# Fitting an antibody to the acidic helices of prefoldin subunit 4

This site on prefoldin subunit 4 poses a mixed chemical problem: its two helices carry many carboxylates, interspersed with lysines and small hydrophobic patches. An antibody Fv must cover the nonpolar surface without burying unpaired charges. All structures and binding effects described here are computed, not measured.

Target: MSEVVVTKDDQASINLFGRLNNRYHEASNELASLKKKLEDLEEASNEIMISDEDNTKYLLGEVFVRVENDEADELIDNETERSKAEIEKLHEEMNQAKSKMEELKVVLYAKFGNNINLEED

Starting Fv: VH: QVQLVQSGAEVRKPGASTKVSCKASGYTFTSFPIHWVRQAPGQGLEWMGIISAKSGRATYAQKLQGRVTMTRDTSTSTVYMELSSLRSEDTAVYYCARLTFIPVPNEGWGGYWGQGTLVTVSS VL: QSVLTQPSSVSGTPGQRVTISCSGSSSNIGPKDVNWYQQLPGTAPKLLIYGNDERPSGVPDRFSGSKSGTSASLAISGLQSEDEADYYCAAQDRSRKILVFGGGTKLTVL

Co-folded model of the target and the binder:
Amino acid sequence: MSEVVVTKDDQASINLFGRLNNRYHEASNELASLKKKLEDLEEASNEIMISDEDNTKYLLGEVFVRVENDEADELIDNETERSKAEIEKLHEEMNQAKSKMEELKVVLYAKFGNNINLEED
Amino acid sequence: QVQLVQSGAEVRKPGASTKVSCKASGYTFTSFPIHWVRQAPGQGLEWMGIISAKSGRATYAQKLQGRVTMTRDTSTSTVYMELSSLRSEDTAVYYCARLTFIPVPNEGWGGYWGQGTLVTVSS
Amino acid sequence: QSVLTQPSSVSGTPGQRVTISCSGSSSNIGPKDVNWYQQLPGTAPKLLIYGNDERPSGVPDRFSGSKSGTSASLAISGLQSEDEADYYCAAQDRSRKILVFGGGTKLTVL
């Protein structure tokens, strides 16, 4: 069985695959966090509708501040829009990373076959 | 799977009360409020109010204020809507619904309706 | 007594594109997202569009939504006979702290 030589370019491709895989999983975790944030924003919106008070507590970092309900409602709307935009960006980044990983996977497995294993977890 | 199952159809006389139940399953009951919406025959949807499953607090449509009461029982994951001093114009299908306007992509986001409960008010 | 205004009826033939308008105000559709519900005869309403223009899983892409200013629109392309239903827009109303529905639009497929 002849040995297949790993060139400098091959090593760069393997390293790029690893970096893209790491970014994909980081973006996936960020996405999960943003989805949780949207759930919290929905809960806050419902509490404004049900509340008999004129103001509500808004979480700013790790500190609650009390704001008027109309202002809180606007803050919720703005943060929802921002979170949706970030989710869109993350989906684009994940798609691009996955597409490039598939390209690299085709080339590297064609050359190395069973001699490499490209982890995607 | 999220499911809202309502009590069966009722016939009532004017001046009486009706109490419709809505049993929730397939999600954490206290995490989402429940809306009540009714629809008179041949008419559109009319929002009646919202109840927090967590706190039991409710807000009602102004038109129904004083005649409607919403309650919940966390031990059975059930919400109730009671409408008193019934009139013939209260004849409608009554829906409970888990509605959302900031939907979370994935599962569990809004658009879940009970099957409806026909309440007929006749003399 | 609808805060959101919809036409009472719209009709089309199979394959056509139809639109259903929903007119609101700066206290509801202006700042708030719009949902659309489809109600087939004899059934409960079903979420069709959320967040102005998003489709839940299982809703065909021939249904689309949009919002401009204080008005929203539902478009149905490639009209099919099973699309014959009532359609409702809905939004929260910030000033009244309530949920408002449009009066509903009956779509007839000829």
């Amino acid at each position: 069985m002849s040995e297949v030589v790993v060139t400098k370019d091959d090593q760069a491709s393997i390293n790029l695959f690893g970096r893209l895989n790491n970014r994909y999983h980081e973006a996936s975790n960020e996405l999960a966090s943003l989805k949780k944030k949207l759930e919290d924003l929905e809960e806050a919106s419902n509490e404004i509708m049900i509340s008999d008070e004129d103001n509500t507590k808004y979480l700013l970092g790790e500190v609650f501040v009390r704001v008027e309900n109309d202002e809180a409602d606007e803050l919720i709307d703005n943060e929802t829009e921002r979170s949706k935009a970030e989710i869109e960006k993350l989906h684009e980044e994940m798609n691009q990373a996955k597409s490039k990983m598939e390209e690299l996977k085709v080339v590297l497995y064609a050359k190395f076959g069973n001699n490499i294993n490209l982890e995607e977890d | 799977q999220v499911q809202l199952v309502q009590s069966g159809a009722e016939v009532r006389k004017p001046g009486a009360s009706t109490k419709v139940s809505c049993k929730a399953s397939g999600y954490t009951f206290t995490s989402f409020p429940i809306h009540w919406v009714r629809q008179a025959p041949g008419q559109g949807l009319e929002w009646m109010g919202i109840i927090s499953a967590k706190s039991g607090r409710a807000t009602y449509a102004q038109k129904l204020q004083g005649r409607v009461t919403m309650t919940r029982d966390t031990s059975t994951s059930t919400v109730y809507m009671e409408l008193s001093s019934l009139r013939s114009e209260d004849t409608a299908v009554y829906y409970c619904a888990r509605l959302t306007f900031i939907p979370v992509p994935n599962e569990g986001w809004g658009g879940y309706w009970g099957q409806g409960t026909l309440v007929t008010v006749s003399s | 007594q609808s805060v959101l205004t919809q036409p009472s009826s719209v009709s089309g033939t199979p394959g056509q594109r139809v639109t259903i308008s929903c007119s609101g105000s700066s206290s509801n559709i202006g700042p708030k997202d719009v949902n659309w519900y489809q109600q087939l005869p004899g059934t409960a309403p079903k979420l069709l569009i959320y967040g102005n223009d998003e489709r839940p899983s299982g809703v065909p892409d021939r249904f689309s939504g949009s919002k401009s200013g204080t008005s929203a629109s539902l478009a149905i392309s490639g009209l099919q006979s099973e699309d014959e239903a009532d359609y409702y827009c809905a939004a929260q109303d910030r000033s009244r702290k309530i949920l408002v529905f449009g009066g509903g639009t009956k779509l007839t497929v000829l």

Antibody residues are marked heavy or light and numbered sequentially along each chain; unmarked residues belong to the target. The parent is the best design so far.

## Candidate 1

Alanine goes in place of heavy Ile50, which rests against Met49 and Ile50, and glutamine in place of light Gly51, which grazes Lys84. Predicted affinity falls sharply. No reliable complex emerges, so lost hydrophobic packing is only a possible cause.

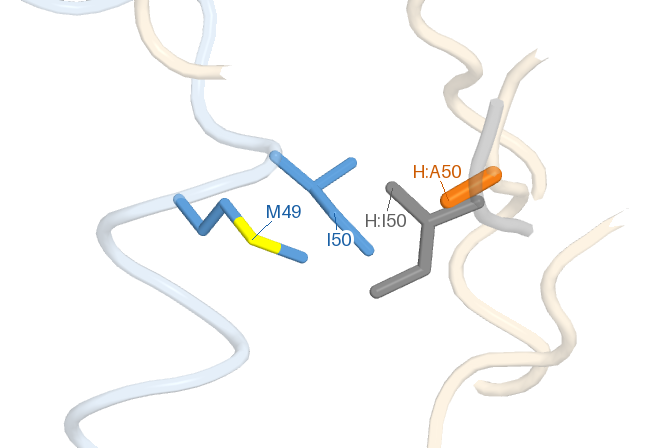
Alanine (orange) in place of heavy Ile50 (gray), with target Met49 and Ile50 (blue). Throughout, dashed lines are the polar contacts of just the one model drawn; only those that persist from model to model count as bonds in the text.

## Candidate 2

Valine stands in place of heavy Thr100, which hydrogen-bonds to Glu42, and threonine in place of light Ile98, which brushes Met49. The calculation favors the pair, making this the parent. Heavy Val100 lies against Glu42, light Thr98 stays peripheral, and heavy Glu107 gains a salt bridge to Lys35. The heavy CDR3 loop may sit better, though neither substitution is tested alone.

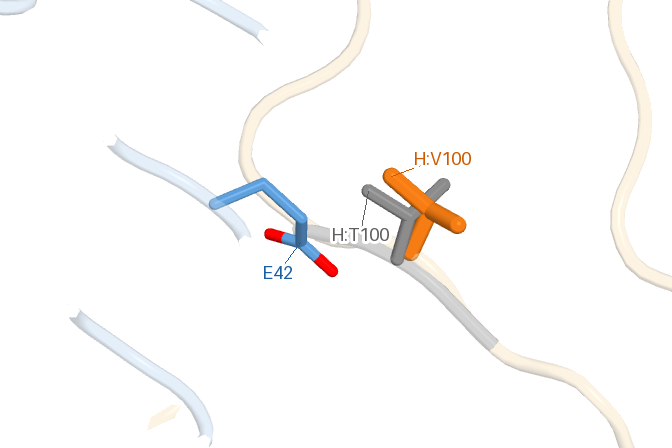
Valine in place of heavy Thr100, with Glu42.

## Candidate 3

This candidate has tyrosine in place of heavy Ile50, leucine in place of light Asn52 and glutamate in place of light Leu99. The isoleucine covers Met49 and Ile50; the others skim Lys84 and Met49, respectively. It is far less likely to bind, by the model, and finds no dependable pose. Added bulk or charge near Met49 may be responsible.

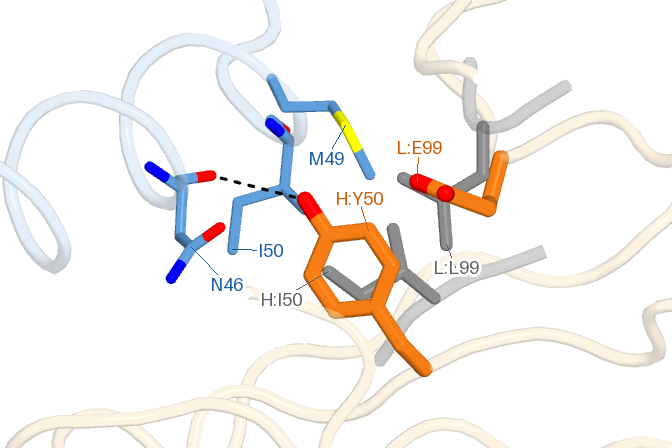
Tyrosine in place of heavy Ile50 and glutamate in place of light Leu99, with Asn46, Met49 and Ile50.

## Candidate 4

Isoleucine goes in place of heavy Val104, which touches Lys35, and arginine in place of light Gln92, which hydrogen-bonds to Ser45. Phenylalanine replaces light Asp33, which pairs with Lys84 but lies near Glu81. Predicted affinity rises, and all three carry forward.

Heavy Ile104 spans Lys35, Leu38 and Glu39, while light Phe33 covers Thr80 and Glu81. Light Arg92 forms a salt bridge with Glu42 and hydrogen bonds with Ser45 and Asn46. Broader packing and reduced negative charge probably suit this acidic face, though individual contributions are unresolved.

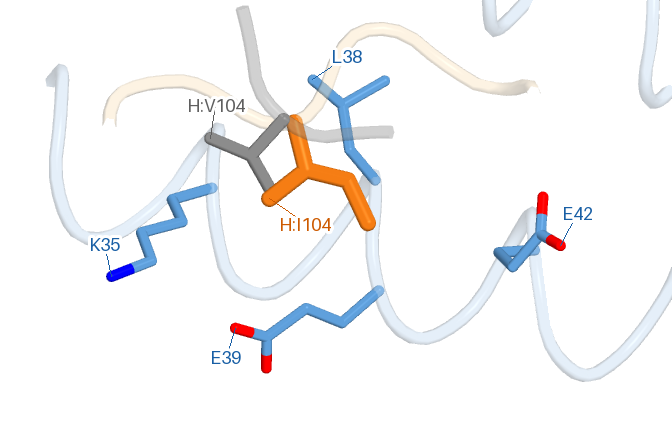
Isoleucine in place of heavy Val104, with Lys35, Leu38 and Glu39.

## Candidate 5

Tryptophan appears in place of both heavy Thr59, which hydrogen-bonds to the backbone of Met49 and Ile50, and light Phe33, on Thr80 and Glu81. Arginine replaces light Asp53, a partner of Lys84. The set is computed to be unfavorable. Both tryptophans find packing, but the backbone bonds vanish and light Arg53 faces the positive Lys84, which may outweigh it.

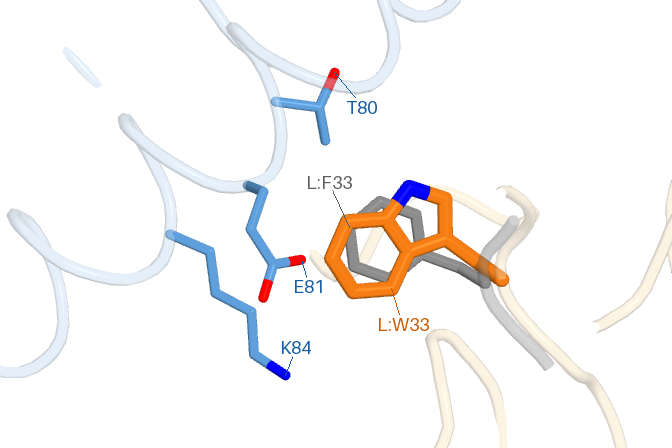
Tryptophan in place of light Phe33, with Thr80, Glu81 and Lys84.

## Candidate 6

Leucine in place of heavy His35 and arginine in place of heavy Phe101 alter marginal contacts with Met49 and Glu42, respectively. Arginine also replaces light Lys32, which bridges Asp73 and Asp77. The calculation strongly disfavors the result. Without a trustworthy pose, contacts cannot explain why.

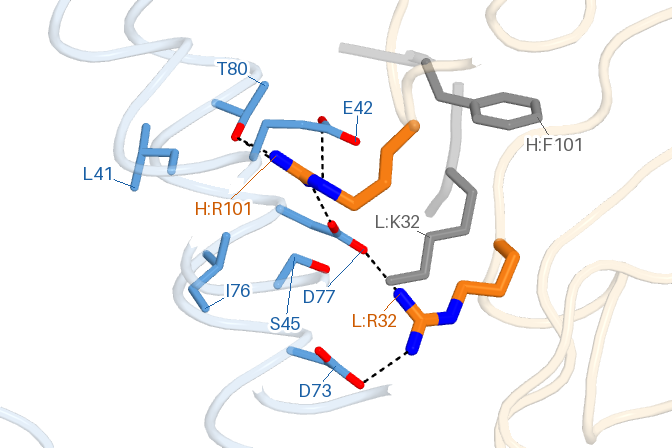
Arginine in place of heavy Phe101 and light Lys32, with Glu42, Asp73 and Asp77.

## Candidate 7

Phenylalanine goes in place of light Lys32 and aspartate in place of light Arg94, both partners of Asp73 and Asp77. Lysine replaces light Arg92, which engages Glu42, Ser45 and Asn46. Together they are predicted to be harmful. All three positions lose their salt bridges and light Asp94 sits near Asp70, suggesting a poorer charge match.

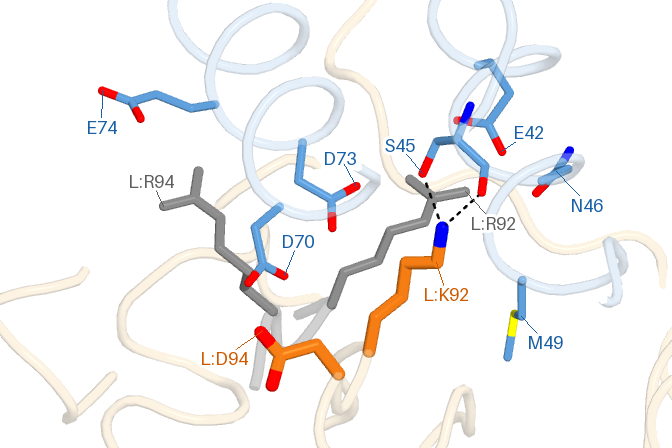
Lysine in place of light Arg92 and aspartate in place of light Arg94, with Glu42, Ser45, Asp70 and Asp73.

## Candidate 8

Tyrosine stands in place of heavy Arg57 and leucine in place of heavy Glu107, which form salt bridges with Asp52 and Lys35, respectively. Predicted affinity holds about level, and the parent stays. The tyrosine leans on Ile50 and Asp52, while the leucine makes no lasting contact. Both bridges seem dispensable, as solvent-exposed ones often are.

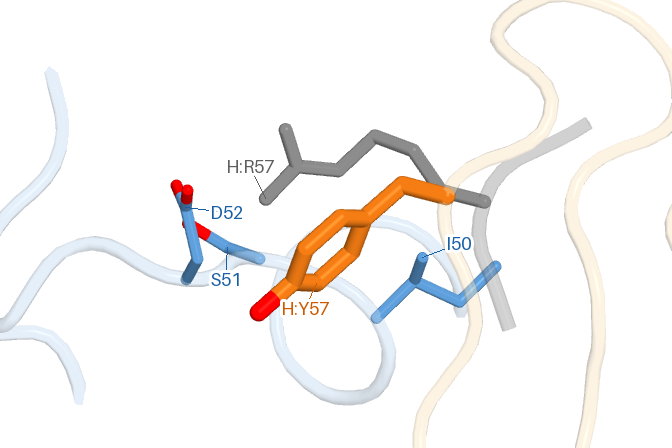
Tyrosine in place of heavy Arg57, with Ile50, Ser51 and Asp52.

## Candidate 9

Leucine goes in place of heavy Pro33, which touches Asn46; histidine in place of light Phe33, on Thr80 and Glu81; and serine in place of light Arg94, paired with Asp73 and Asp77. Binding is less likely, by the model. The leucine adds contact with Ile50, but the histidine keeps only Thr80 and the serine scarcely reaches Asp73. The lost salt bridges are a plausible cause.

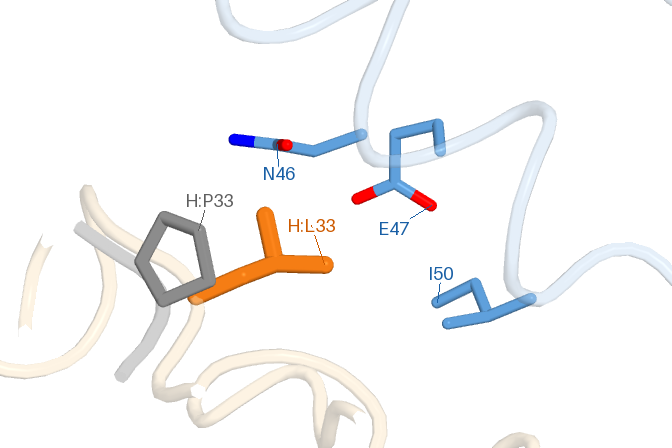
Leucine in place of heavy Pro33, with Asn46, Glu47 and Ile50.

## Candidate 10

Here valine is in place of heavy Ile104, proline in place of heavy Glu107 and tyrosine in place of heavy Trp109. Between them, the originals contact Lys35, Leu38 and Glu39. The set is predicted to be harmless but no better, and is not kept. The valine retains Leu38 and Glu39 and the tyrosine retains Glu39, apparently enough even with the proline disengaged.

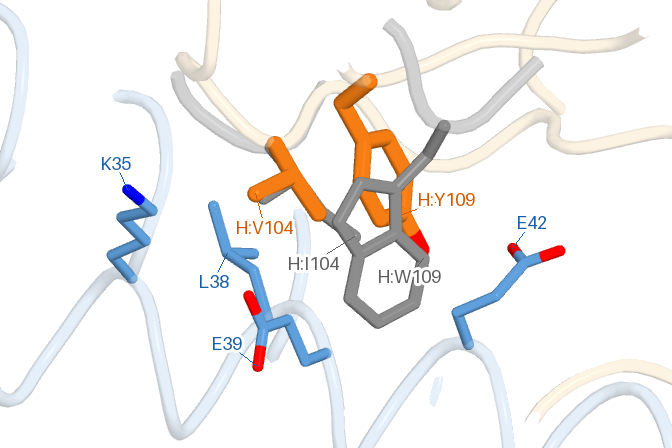
Valine in place of heavy Ile104 and tyrosine in place of heavy Trp109, with Lys35, Leu38 and Glu39.

## Candidate 11

Valine in place of heavy Ile104 and tyrosine in place of heavy Trp109 recur around Glu39, now with isoleucine in place of light Arg94, the partner of Asp73 and Asp77. Predicted affinity falls. Light Ile94 only brushes Asp70 and Asp73, and light Arg92 and light Lys97 also lose salt bridges. Since candidate 10 tolerates both heavy substitutions, removing the arginine is the likeliest cause.

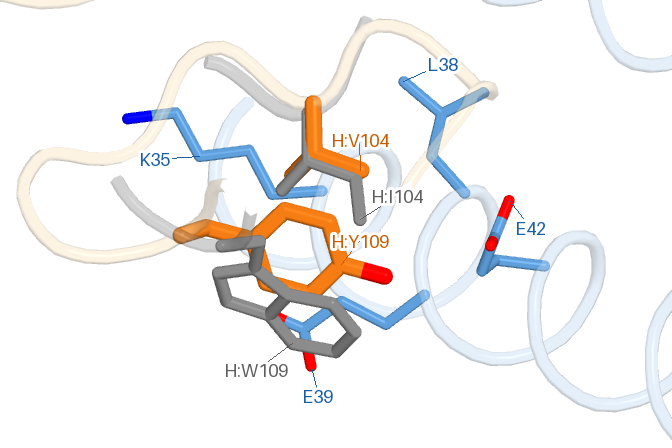
Valine in place of heavy Ile104 and tyrosine in place of heavy Trp109, with Leu38, Glu39 and Glu42.

## Candidate 12

Serine goes in place of both heavy Arg57, paired with Asp52, and light Gly51, which grazes Lys84. The calculation shows little preference, so the parent remains. Light Ser51 gains a backbone hydrogen bond with Lys84, while heavy Ser57 hardly meets the target. Again the Asp52 bridge looks optional.

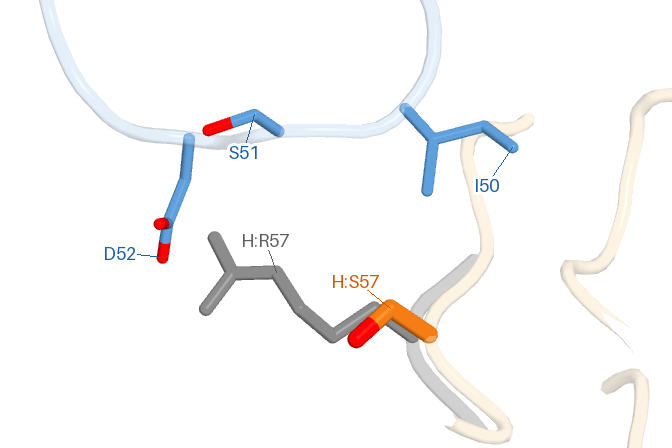
Serine in place of heavy Arg57, with Ile50, Ser51 and Asp52.

## Candidate 13

Alanine stands in place of heavy Val100, tyrosine in place of heavy Ile102 and tryptophan in place of heavy Ile104. The originals line the helix from Lys35 to Glu42, with heavy Ile102 also reaching Thr80. The combination is computed to be roughly neutral and is not adopted. The alanine nearly loses Glu42, the tyrosine preserves most contacts, and the tryptophan shifts to Leu31, Ile87 and His91. Gains and losses may cancel.

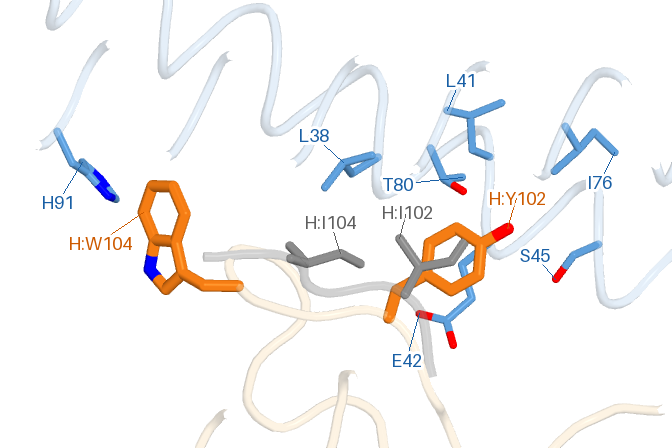
Tyrosine in place of heavy Ile102 and tryptophan in place of heavy Ile104, with Leu41, Glu42, Thr80 and His91.

## Candidate 14

Tyrosine goes in place of heavy Arg57, paired with Asp52; aspartate in place of heavy Glu107, paired with Lys35 but near Glu39; and lysine in place of light Ile29, which has no stable target contact. The set is predicted to be helpful and is kept. The tyrosine only skims Ile50 and the other two make no lasting contact, so their contacts do not explain the gain. Indirect changes in loop position are possible.

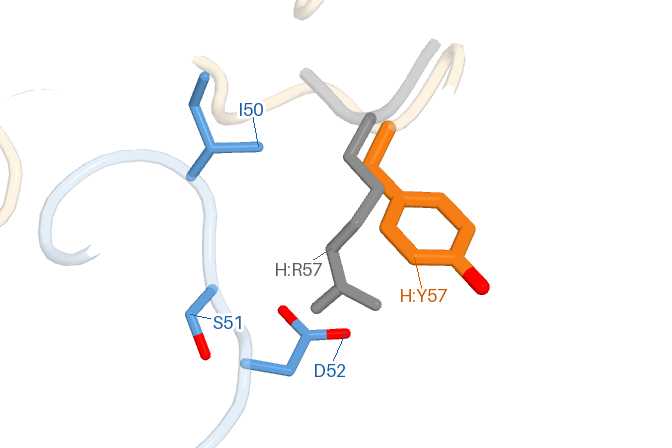
Tyrosine in place of heavy Arg57, beside Ile50 and Asp52.

## What the predictions favor

Candidate 14 is the best overall, with a confidently modelled interface and predicted affinity far above the start. It accumulates the substitutions of candidates 2, 4 and 14.

Final Fv: VH: QVQLVQSGAEVRKPGASTKVSCKASGYTFTSFPIHWVRQAPGQGLEWMGIISAKSGYATYAQKLQGRVTMTRDTSTSTVYMELSSLRSEDTAVYYCARLVFIPIPNDGWGGYWGQGTLVTVSS VL: QSVLTQPSSVSGTPGQRVTISCSGSSSNKGPKFVNWYQQLPGTAPKLLIYGNDERPSGVPDRFSGSKSGTSASLAISGLQSEDEADYYCAARDRSRKTLVFGGGTKLTVL

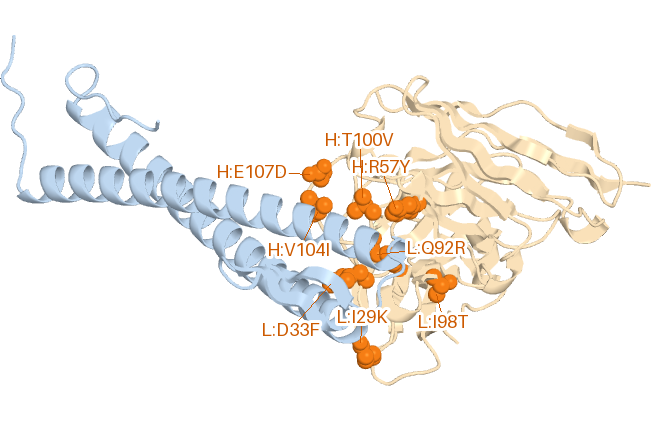
The final complex, with the target pale blue, the antibody pale orange and substituted side chains as orange spheres.

The predictions favor positive light-chain residues facing the target's acids, most clearly light Arg94 at Asp73 and Asp77, and probably light Arg92 at Glu42. Lys84 instead appears to suit an acidic partner such as light Asp53.

Hydrophobic side chains at heavy 100, 102 and 104 cover the helices with some freedom in size, and light Phe33 extends that cover at Thr80. Around Met49 and Ile50, the favored designs keep the medium-sized heavy Ile50 and the hydrogen-bonding heavy Thr59. Salt bridges from heavy 57 and 107 seem unnecessary.

Although these lessons come from grouped substitutions, the calculations argue against removing light Arg94, placing like charges together, or greatly resizing heavy Ile50.